# Redesigning an antibody Fv against a heavy metal-associated domain protein

Our target was a heavy metal-associated domain protein from Subdoligranulum.

Target sequence: MPDDTGGRQHRRFPTTNKNQEDRILMKKMMKVEGMHCAGCSGRLKRLLEALPAVESAAADHAAGTAEVTLKSDLSADALKATVEKAGFTLVSVESAG

Starting binder: VH: EVQLVQSGAEVKKPGSSVKVSCKASGGTISNYIVSWVRQAPGQGLEWMGGYNLASGTINYAQKFQGRVTITADESTSTAYMELSSLRSEDTAVYYCARSPDIPEEDAGDDPNWFAYWGQGTLVTVSS VL: DIQMTQSPSSLSASVGDRVTITCRASQSIMSFFNWYQQKPGKAPKLLIYDALLLQSGVPSRFSGSGSGTDFTLTISSLQPEDFATYYCQQEKSFPLTFGQGTKLEIK

Folding the sequences together gives this model.
């Protein structure tokens, strides 16, 4: 069973260190209060994406959530500061990976 | 590169109308907001209204409601602003400006800063 | 309507100075706030959007700060080409409104 590649739990096999050049991007999921319109979520997305550690961001005003995909570690305090600069309240942060 | 080219200067009498054009060079009218902003001599900037080409929604400042009409012609990539019942205080430079593109994945986020501006059109209203 | 009040109305400064210009909104606009530069006889040019973010092509000596009602534009080391009038603008609600402008004169 050669390849799949990929390298995960084991049931298998051996694709492990060949992906070391592929970075594992961390995701953090946020609950955010105060986003009452699509313009609110769009602005939060742009402010989050301006952070050097952030690869990409999304925000959903209807769900009251935001997500960042990170190039490098980013503290919950830095996320809170950015959410507050946008005019909203960060309720919680969870890592997803 | 985005360029907005406006029609030339006009001299008008009170009570008449003016229609200023704003042509987007190098492309078609697309998913953004076209806005009109005027500046009287020696004065600041005054937003008149905007046409959200993505949603089809048009908003006018209440001060101009009933006198201003903003339209667009996709086939010529040209937006227009018509101001009727002109008065001497309507003497100003009239700018068209546009927003950044409205991203598809952020539907309903309609950023409304003026990323690109036309060169301005002087409209002089005098007897 | 949301009123935008700039301070000062004008100022003079020397090349190399750090300059700050402030803008206050009559009610909270969160970060729905932008800065423009206008030179005589020219259209305005966007400098800062979302209160904080530098527009592409704008020199890094320009920066924005603030949220809510109080906003600041900073020029960290004034250059001769920065002689202009600066306008703030809110986009939180219609009608969109500008501050009255701040004229920056170079000594």
């Amino acid at each position: 069973m050669p390849d799949d590649t990929g390298g995960r739990q084991h049931r298998r096999f051996p694709t492990t260190n060949k992906n070391q050049e592929d970075r594992i991007l961390m995701k953090k999921m946020m609950k955010v209060e105060g986003m009452h319109c699509a313009g609110c979520s769009g602005r939060l997305k742009r402010l989050l994406e301006a952070l050097p550690a952030v690869e990409s961001a999304a925000a959903d005003h209807a769900a009251g959530t935001a997500e960042v995909t990170l190039k490098s570690d980013l503290s919950a305090d830095a996320l809170k500061a950015t959410v507050e600069k946008a005019g909203f309240t960060l309720v919680s942060v969870e890592s997803a990976g | 590169e985005v360029q907005l080219v406006q029609s030339g200067a006009e001299v008008k009498k009170p009570g008449s109308s003016v229609k200023v054009s704003c042509k987007a060079s190098g492309g078609t009218i697309s998913n953004y907001i076209v806005s009109w902003v005027r500046q009287a001599p020696g004065q600041g900037l005054e937003w008149m209204g905007g046409y959200n080409l993505a949603s089809g929604t048009i908003n006018y400042a209440q001060k101009f409601q009933g006198r201003v009409t903003i339209t667009a012609d996709e086939s010529t990539s040209t937006a227009y602003m018509e101001l009727s019942s002109l008065r001497s205080e309507d003497t100003a430079v009239y700018y068209c400006a546009r927003s950044p593109d409205i991203p598809e994945e952020d539907a309903g986020d309609d950023p409304n800063w003026f990323a690109y501006w036309g060169q301005g059109t002087l409209v002089t209203v005098s007897s | 309507d949301i009123q935008m009040t700039q301070s000062p109305s004008s100022l003079s400064a020397s090349v190399g100075d750090r300059v700050t210009i402030t803008c206050r909104a009559s009610q909270s606009i969160m970060s729905f706030f932008n800065w423009y530069q206008q030179k005589p006889g020219k259209a305005p040019k966007l400098l800062i959007y979302d209160a904080l973010l530098l527009q592409s092509g704008v020199p890094s000596r320009f920066s924005g700060s603030g949220s809510g009602t109080d906003f600041t534009l900073t020029i960290s080391s004034l250059q001769p080409e920065d002689f202009a009038t600066y306008y703030c603008q809110q986009e939180k609600s219609f009608p969109l409104t500008f501050g009255q402008g701040t004229k920056l004169e170079i000594k």

Every structure and outcome here was predicted by computer, and none was measured in an assay.

## CDR-L1 and the neighbouring loops

We began with L:S31I (H: and L: mark the binder's heavy and light chains, each numbered sequentially; unprefixed residues are the target's). The serine only grazed R43, L47, K85 and A86. Carrying L:S31I, the binder was predicted to be far stronger than the starting design, and it became the current lead. The isoleucine settled against R43, L47 and A86, while L:M30 reached C40. A larger hydrophobic side chain probably covered nonpolar surface that serine had left open.

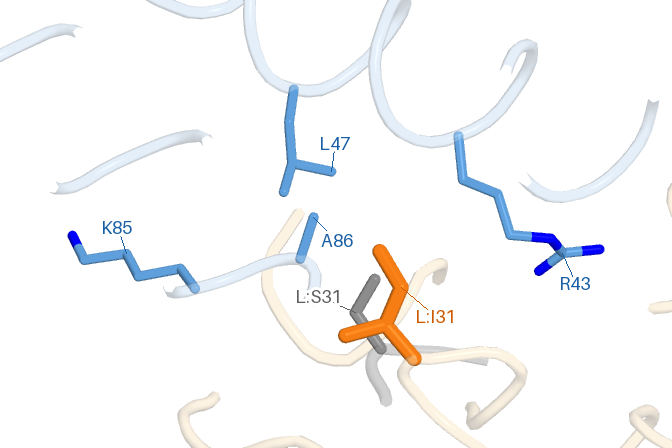
L:S31I beside R43, L47, K85 and A86, with the old side chain gray, the new one orange and target residues blue. Here and below, any dashes link polar atoms that lie close in one sampled model; the discussion ignores those that don't recur across predictions.

Next came H:W113D, L:Y49W and L:D50M. The tryptophan rested on R46, the framework tyrosine brushed it, and the aspartate formed salt bridges with R43 and R46. With these replacements, predicted engagement was severely impaired, and we kept the current lead. No reliable pose emerged, though losing charge pairing and aromatic packing at the arginines was a plausible cause.

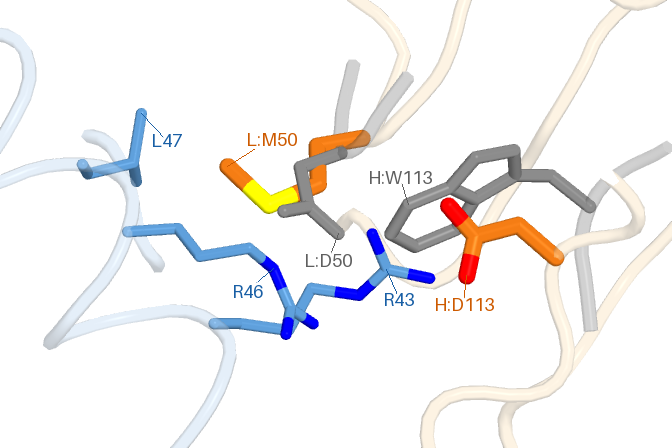
L:D50M and H:W113D with R43, R46 and L47.

Then we paired H:D109T with L:F32G. The aspartate touched G39 and paired with R46, while the phenylalanine lay across G39, C40 and R43. This variant was modelled to engage the target far less strongly than the current lead did. Its placement was uncertain; removing a charge and a ring together may have left too little support.

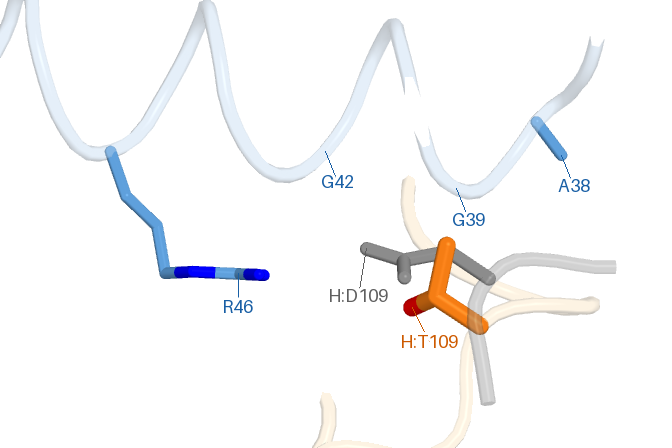
H:D109T with A38, G39, G42 and R46.

Another variant combined L:F32L, L:D50L and L:L53Q, changing that same ring, the aspartate bridging R43 and R46, and a leucine lying against R46 and L47. Carrying these, the binder was greatly impaired in predicted binding relative to the current lead. It could not be placed confidently. Putting a nonpolar group at a charged spot, and a polar group at a greasy one, probably contributed.

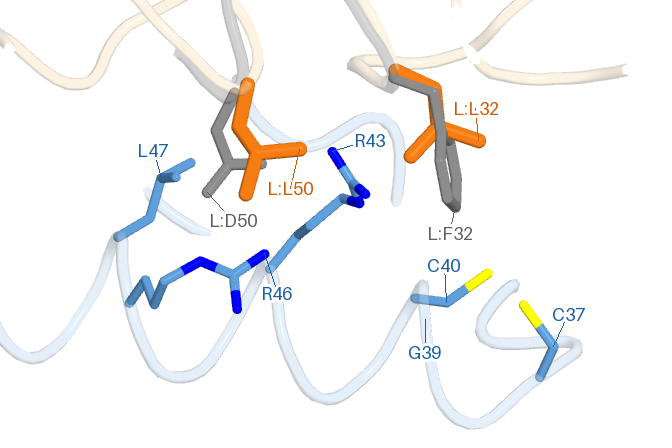
L:D50L and L:F32L laid onto the earlier pose, near G39, C40, R43 and R46.

What about L:F32G alone, removing the ring from G39, C40 and R43? The binder was predicted to be far weaker than the current lead. Glycine made no lasting contact, the pose moved, and L:M30 left C40. In this setting, the ring apparently helped hold the binder's orientation.

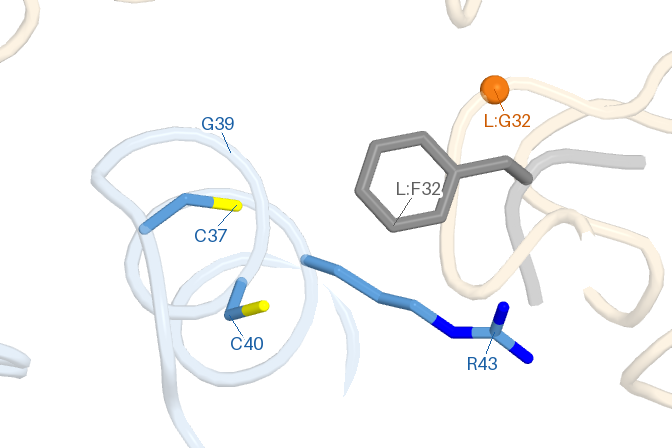
L:F32G with C37, G39, C40 and R43.

## Where CDR-L1 meets CDR-L2

We turned to L:I31W with L:L52V. The isoleucine sat against R43, L47 and A86, and the leucine against L47 and K85. Once the binder took on this pair, its expected engagement fell below the current lead's. In a shifted pose, tryptophan met C40, R43 and F88, but valine found no stable partner. L:D50 gained a backbone hydrogen bond with R43, while L:M30 lost C40 and L:F32 lost G39 and R43. The new side-chain sizes probably fitted the L47 patch less well.

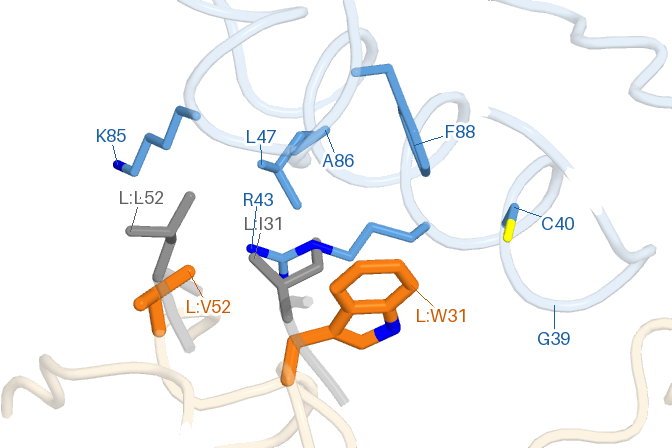
L:I31W and L:L52V with C40, R43, L47, K85, A86 and F88.

H:D109Y, L:F32V and L:Y49W followed, altering the aspartate paired with R46, the ring over G39, C40 and R43, and the tyrosine skimming R46. In the prediction, this variant engaged much less strongly than the current lead did. Without a trustworthy pose, the contacts could not tell us why.

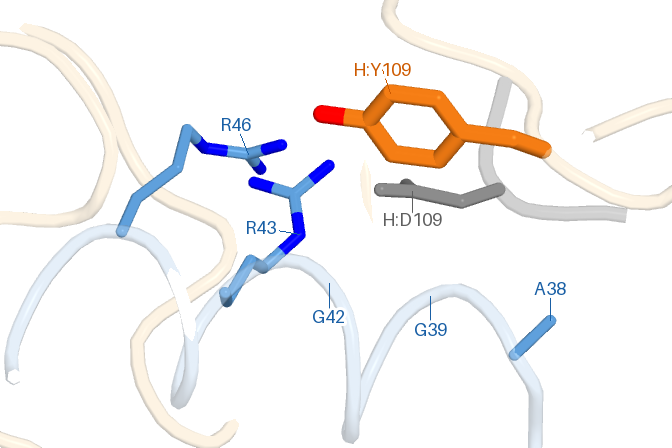
H:D109Y laid onto the earlier pose, near A38, G39, G42, R43 and R46.

Then came L:Y49R and L:L52T, at the tyrosine bordering R46 and the leucine covering L47 and K85. Relative to the current lead, this binder was impaired in computed binding. The new arginine sat near R46, and threonine held no steady contact. As the pose moved, H:G108 formed a backbone hydrogen bond with G39 and L:F32 reached R46 and L47, but H:D109 lost G39 and R46, and L:M30 lost C40. Charge repulsion and reduced hydrophobic packing were both plausible causes.

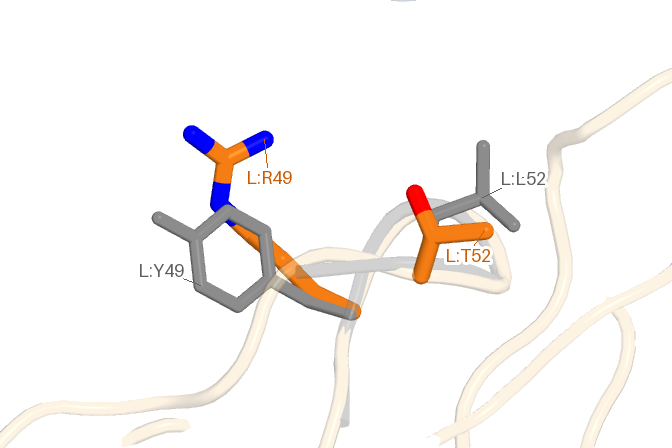
L:L52T and L:Y49R, with the old binder laid onto the new pose and no target residue close enough to draw.

We also tried L:F32L alone, exchanging the ring on G39, C40 and R43 for a branched hydrophobic group. The result was expected to be a much weaker binder than the current lead. Leucine retained only R43, the pose shifted, and L:M30 came off C40. Hydrophobicity alone apparently could not reproduce the ring's fit here.

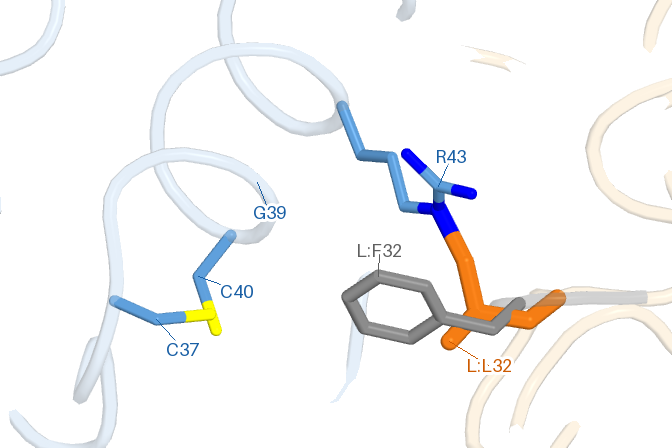
L:F32L with C37, G39, C40 and R43.

## CDR-H3 and adjacent light-chain positions

The next variant joined H:W113F to L:F32G. The tryptophan leaned on R46, and the light-chain ring covered G39, C40 and R43. With both replacements, predicted engagement was enhanced, and this became the current lead. H:F113 stayed on R46, while L:G32 only grazed R43. H:D106 gained packing and a salt bridge with K45, and L:M30 moved from C40 to F88; H:D109 left G39, and L:D50 lost its salt bridge to R43.

Remember that L:F32G alone had fared badly. The smaller ring at H:113 may have allowed a rearrangement that suited glycine, though H:W113F was never tried by itself.

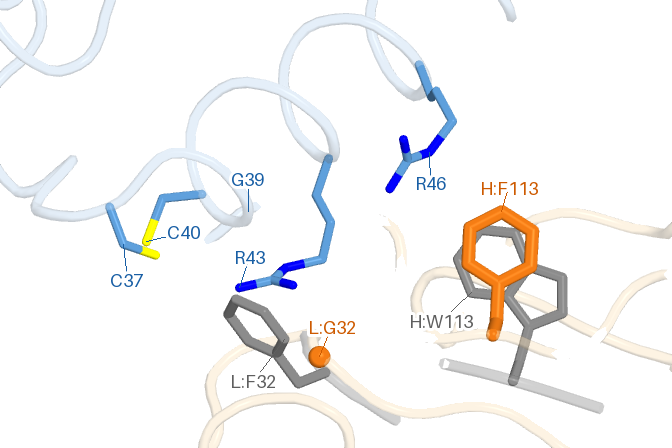
L:F32G and H:W113F with G39, C40, R43 and R46.

From there we made H:D106T, H:F113Y and L:I31W. The aspartate paired with K45, the phenylalanine touched R46, and the isoleucine met R43, L47 and A86. This variant was computed to engage far less strongly than the current lead did. The pose shifted, neither new heavy-chain residue kept a contact, and tryptophan lay on G39, C40 and R43. H:D109 traded its R46 salt bridge for contacts with A38 and G39, L:Y49 slipped off R46, and L:E91 lost its bridge to R43. The broken charge pairs probably outweighed the gains.

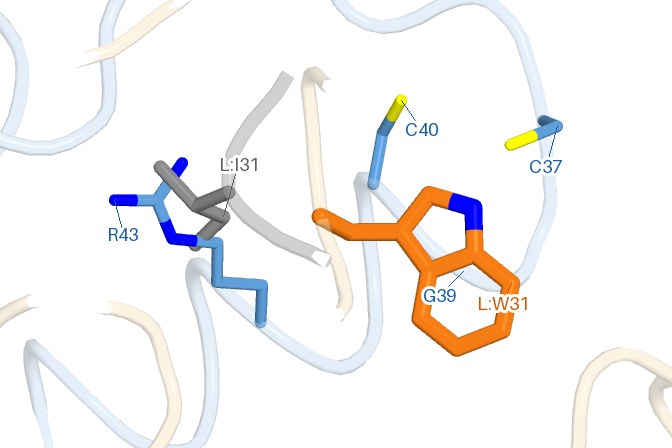
L:I31W near C37, G39, C40 and R43, with the old binder laid onto the new pose.

H:D106G and L:L52G then removed the side chain paired with K45 and the one resting on L47 and K85. Carrying these glycines, the binder was sharply impaired in modelled binding against the current lead. No dependable pose appeared; lost contacts or added loop flexibility could have been responsible.

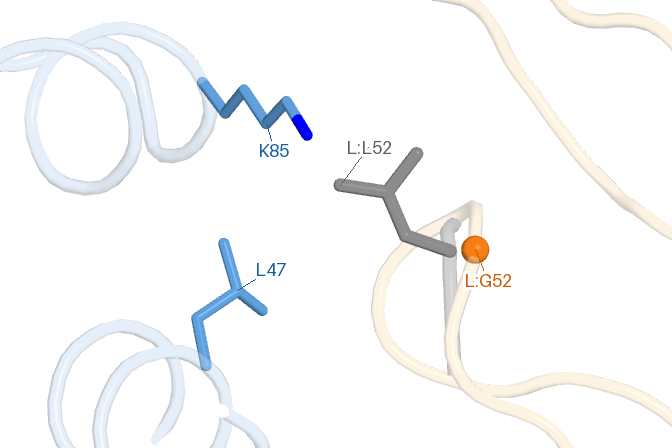
L:L52G laid onto the earlier pose, near L47 and K85.

Next were H:D109Y and H:D110Q. The first aspartate paired with R46, and the second brushed A38 and G39. With these, the binder was predicted to be far weaker than the current lead. Its position was unresolved, but a bulkier, less acidic loop may have suited this basic surface poorly.

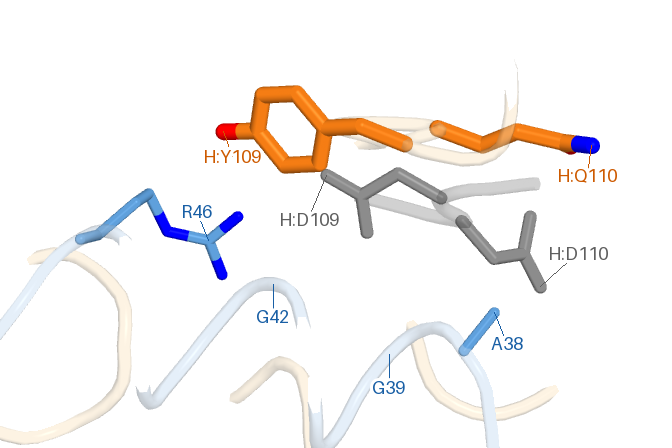
H:D109Y and H:D110Q with A38, G39, G42 and R46.

## Around R43 and R46

We then combined H:D109T, L:E91D and L:F94K. The aspartate formed a salt bridge with R46 and the glutamate with R43, while the CDR-L3 phenylalanine had no regular contact. When the binder took these on, its expected engagement was enhanced, making it the current lead. Threonine nestled against A38 and G42, L:D91 kept the R43 bridge, L:K94 found no steady partner, and L:Y49 eased off R46. Compact threonine may have suited those small helix residues, but no replacement could be credited alone.

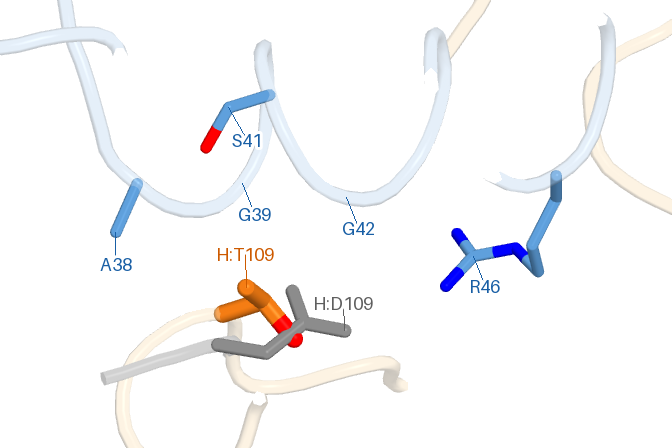
H:D109T with A38, G39, S41, G42 and R46.

H:F113L and L:Y49R changed the ring resting on R46 and the tyrosine at its edge. The variant was predicted to engage much less strongly than the current lead did. It gave no convincing pose. Losing aromatic packing and adding positive charge beside an arginine were both reasonable suspects.

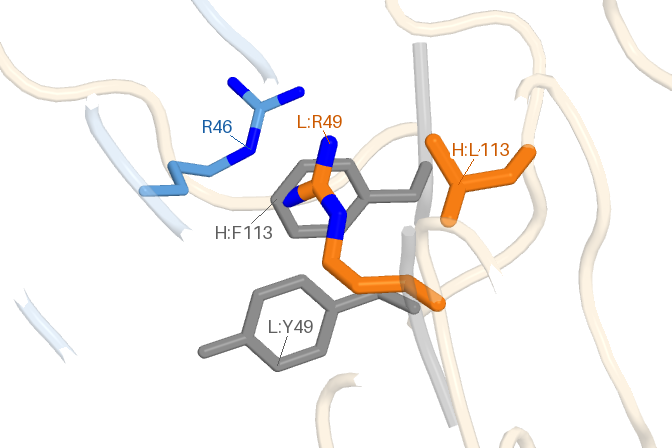
L:Y49R and H:F113L with R46.

L:G32Q and L:Y49W enlarged residues that lightly touched R43 and R46, respectively. Carrying them, the binder was heavily impaired in computed binding relative to the current lead. Crowding was possible, but no reliable contacts were available to explain the result.

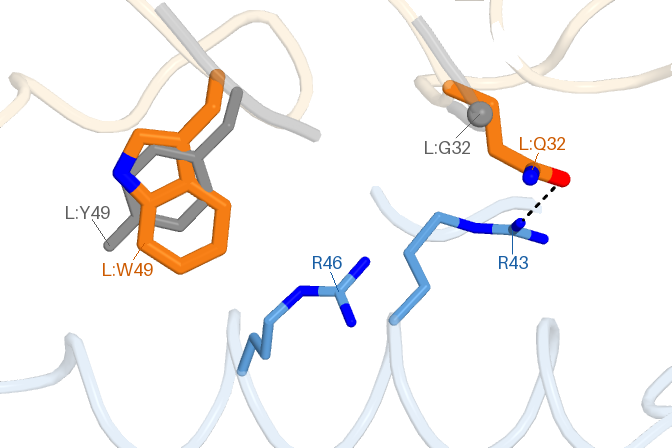
L:G32Q and L:Y49W with R43 and R46.

## The whole interface

The best design carried H:D109T, H:W113F, L:S31I, L:F32G, L:E91D and L:F94K. It was predicted to bind far better than the start, with a confidently modelled interface.

Final binder: VH: EVQLVQSGAEVKKPGSSVKVSCKASGGTISNYIVSWVRQAPGQGLEWMGGYNLASGTINYAQKFQGRVTITADESTSTAYMELSSLRSEDTAVYYCARSPDIPEEDAGTDPNFFAYWGQGTLVTVSS VL: DIQMTQSPSSLSASVGDRVTITCRASQSIMIGFNWYQQKPGKAPKLLIYDALLLQSGVPSRFSGSGSGTDFTLTISSLQPEDFATYYCQQDKSKPLTFGQGTKLEIK

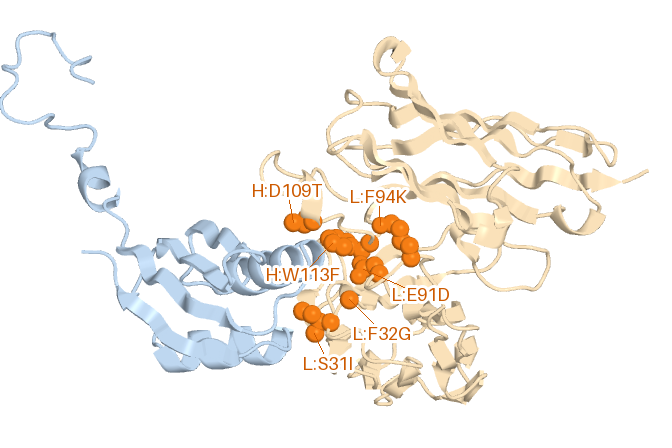
The final complex, with the target pale blue, the binder pale orange and side chains changed from the start as orange spheres.

So what did this target want? The predictions favored acidic partners for its basic helix: H:D106 for K45, L:D50 for R46 and L:D91 for R43. Around those, they favored medium-sized hydrophobic groups, with L:I31 on R43, L47 and A86, L:M30 on F88, L:L52 on K85, and L:L53 on R46, L47 and A50. Phenylalanine at H:113 covered R46, and a compact threonine at H:109 fitted against A38 and G42.

Context mattered: glycine at L:32 was favored only alongside H:F113. The predictions disfavored variants with arginine or tryptophan at L:49, tryptophan at L:31, tyrosine at H:109, a smaller residue at L:52, or no charge at L:50 or H:106. Each of those came with other replacements, so take them as cautions rather than isolated effects.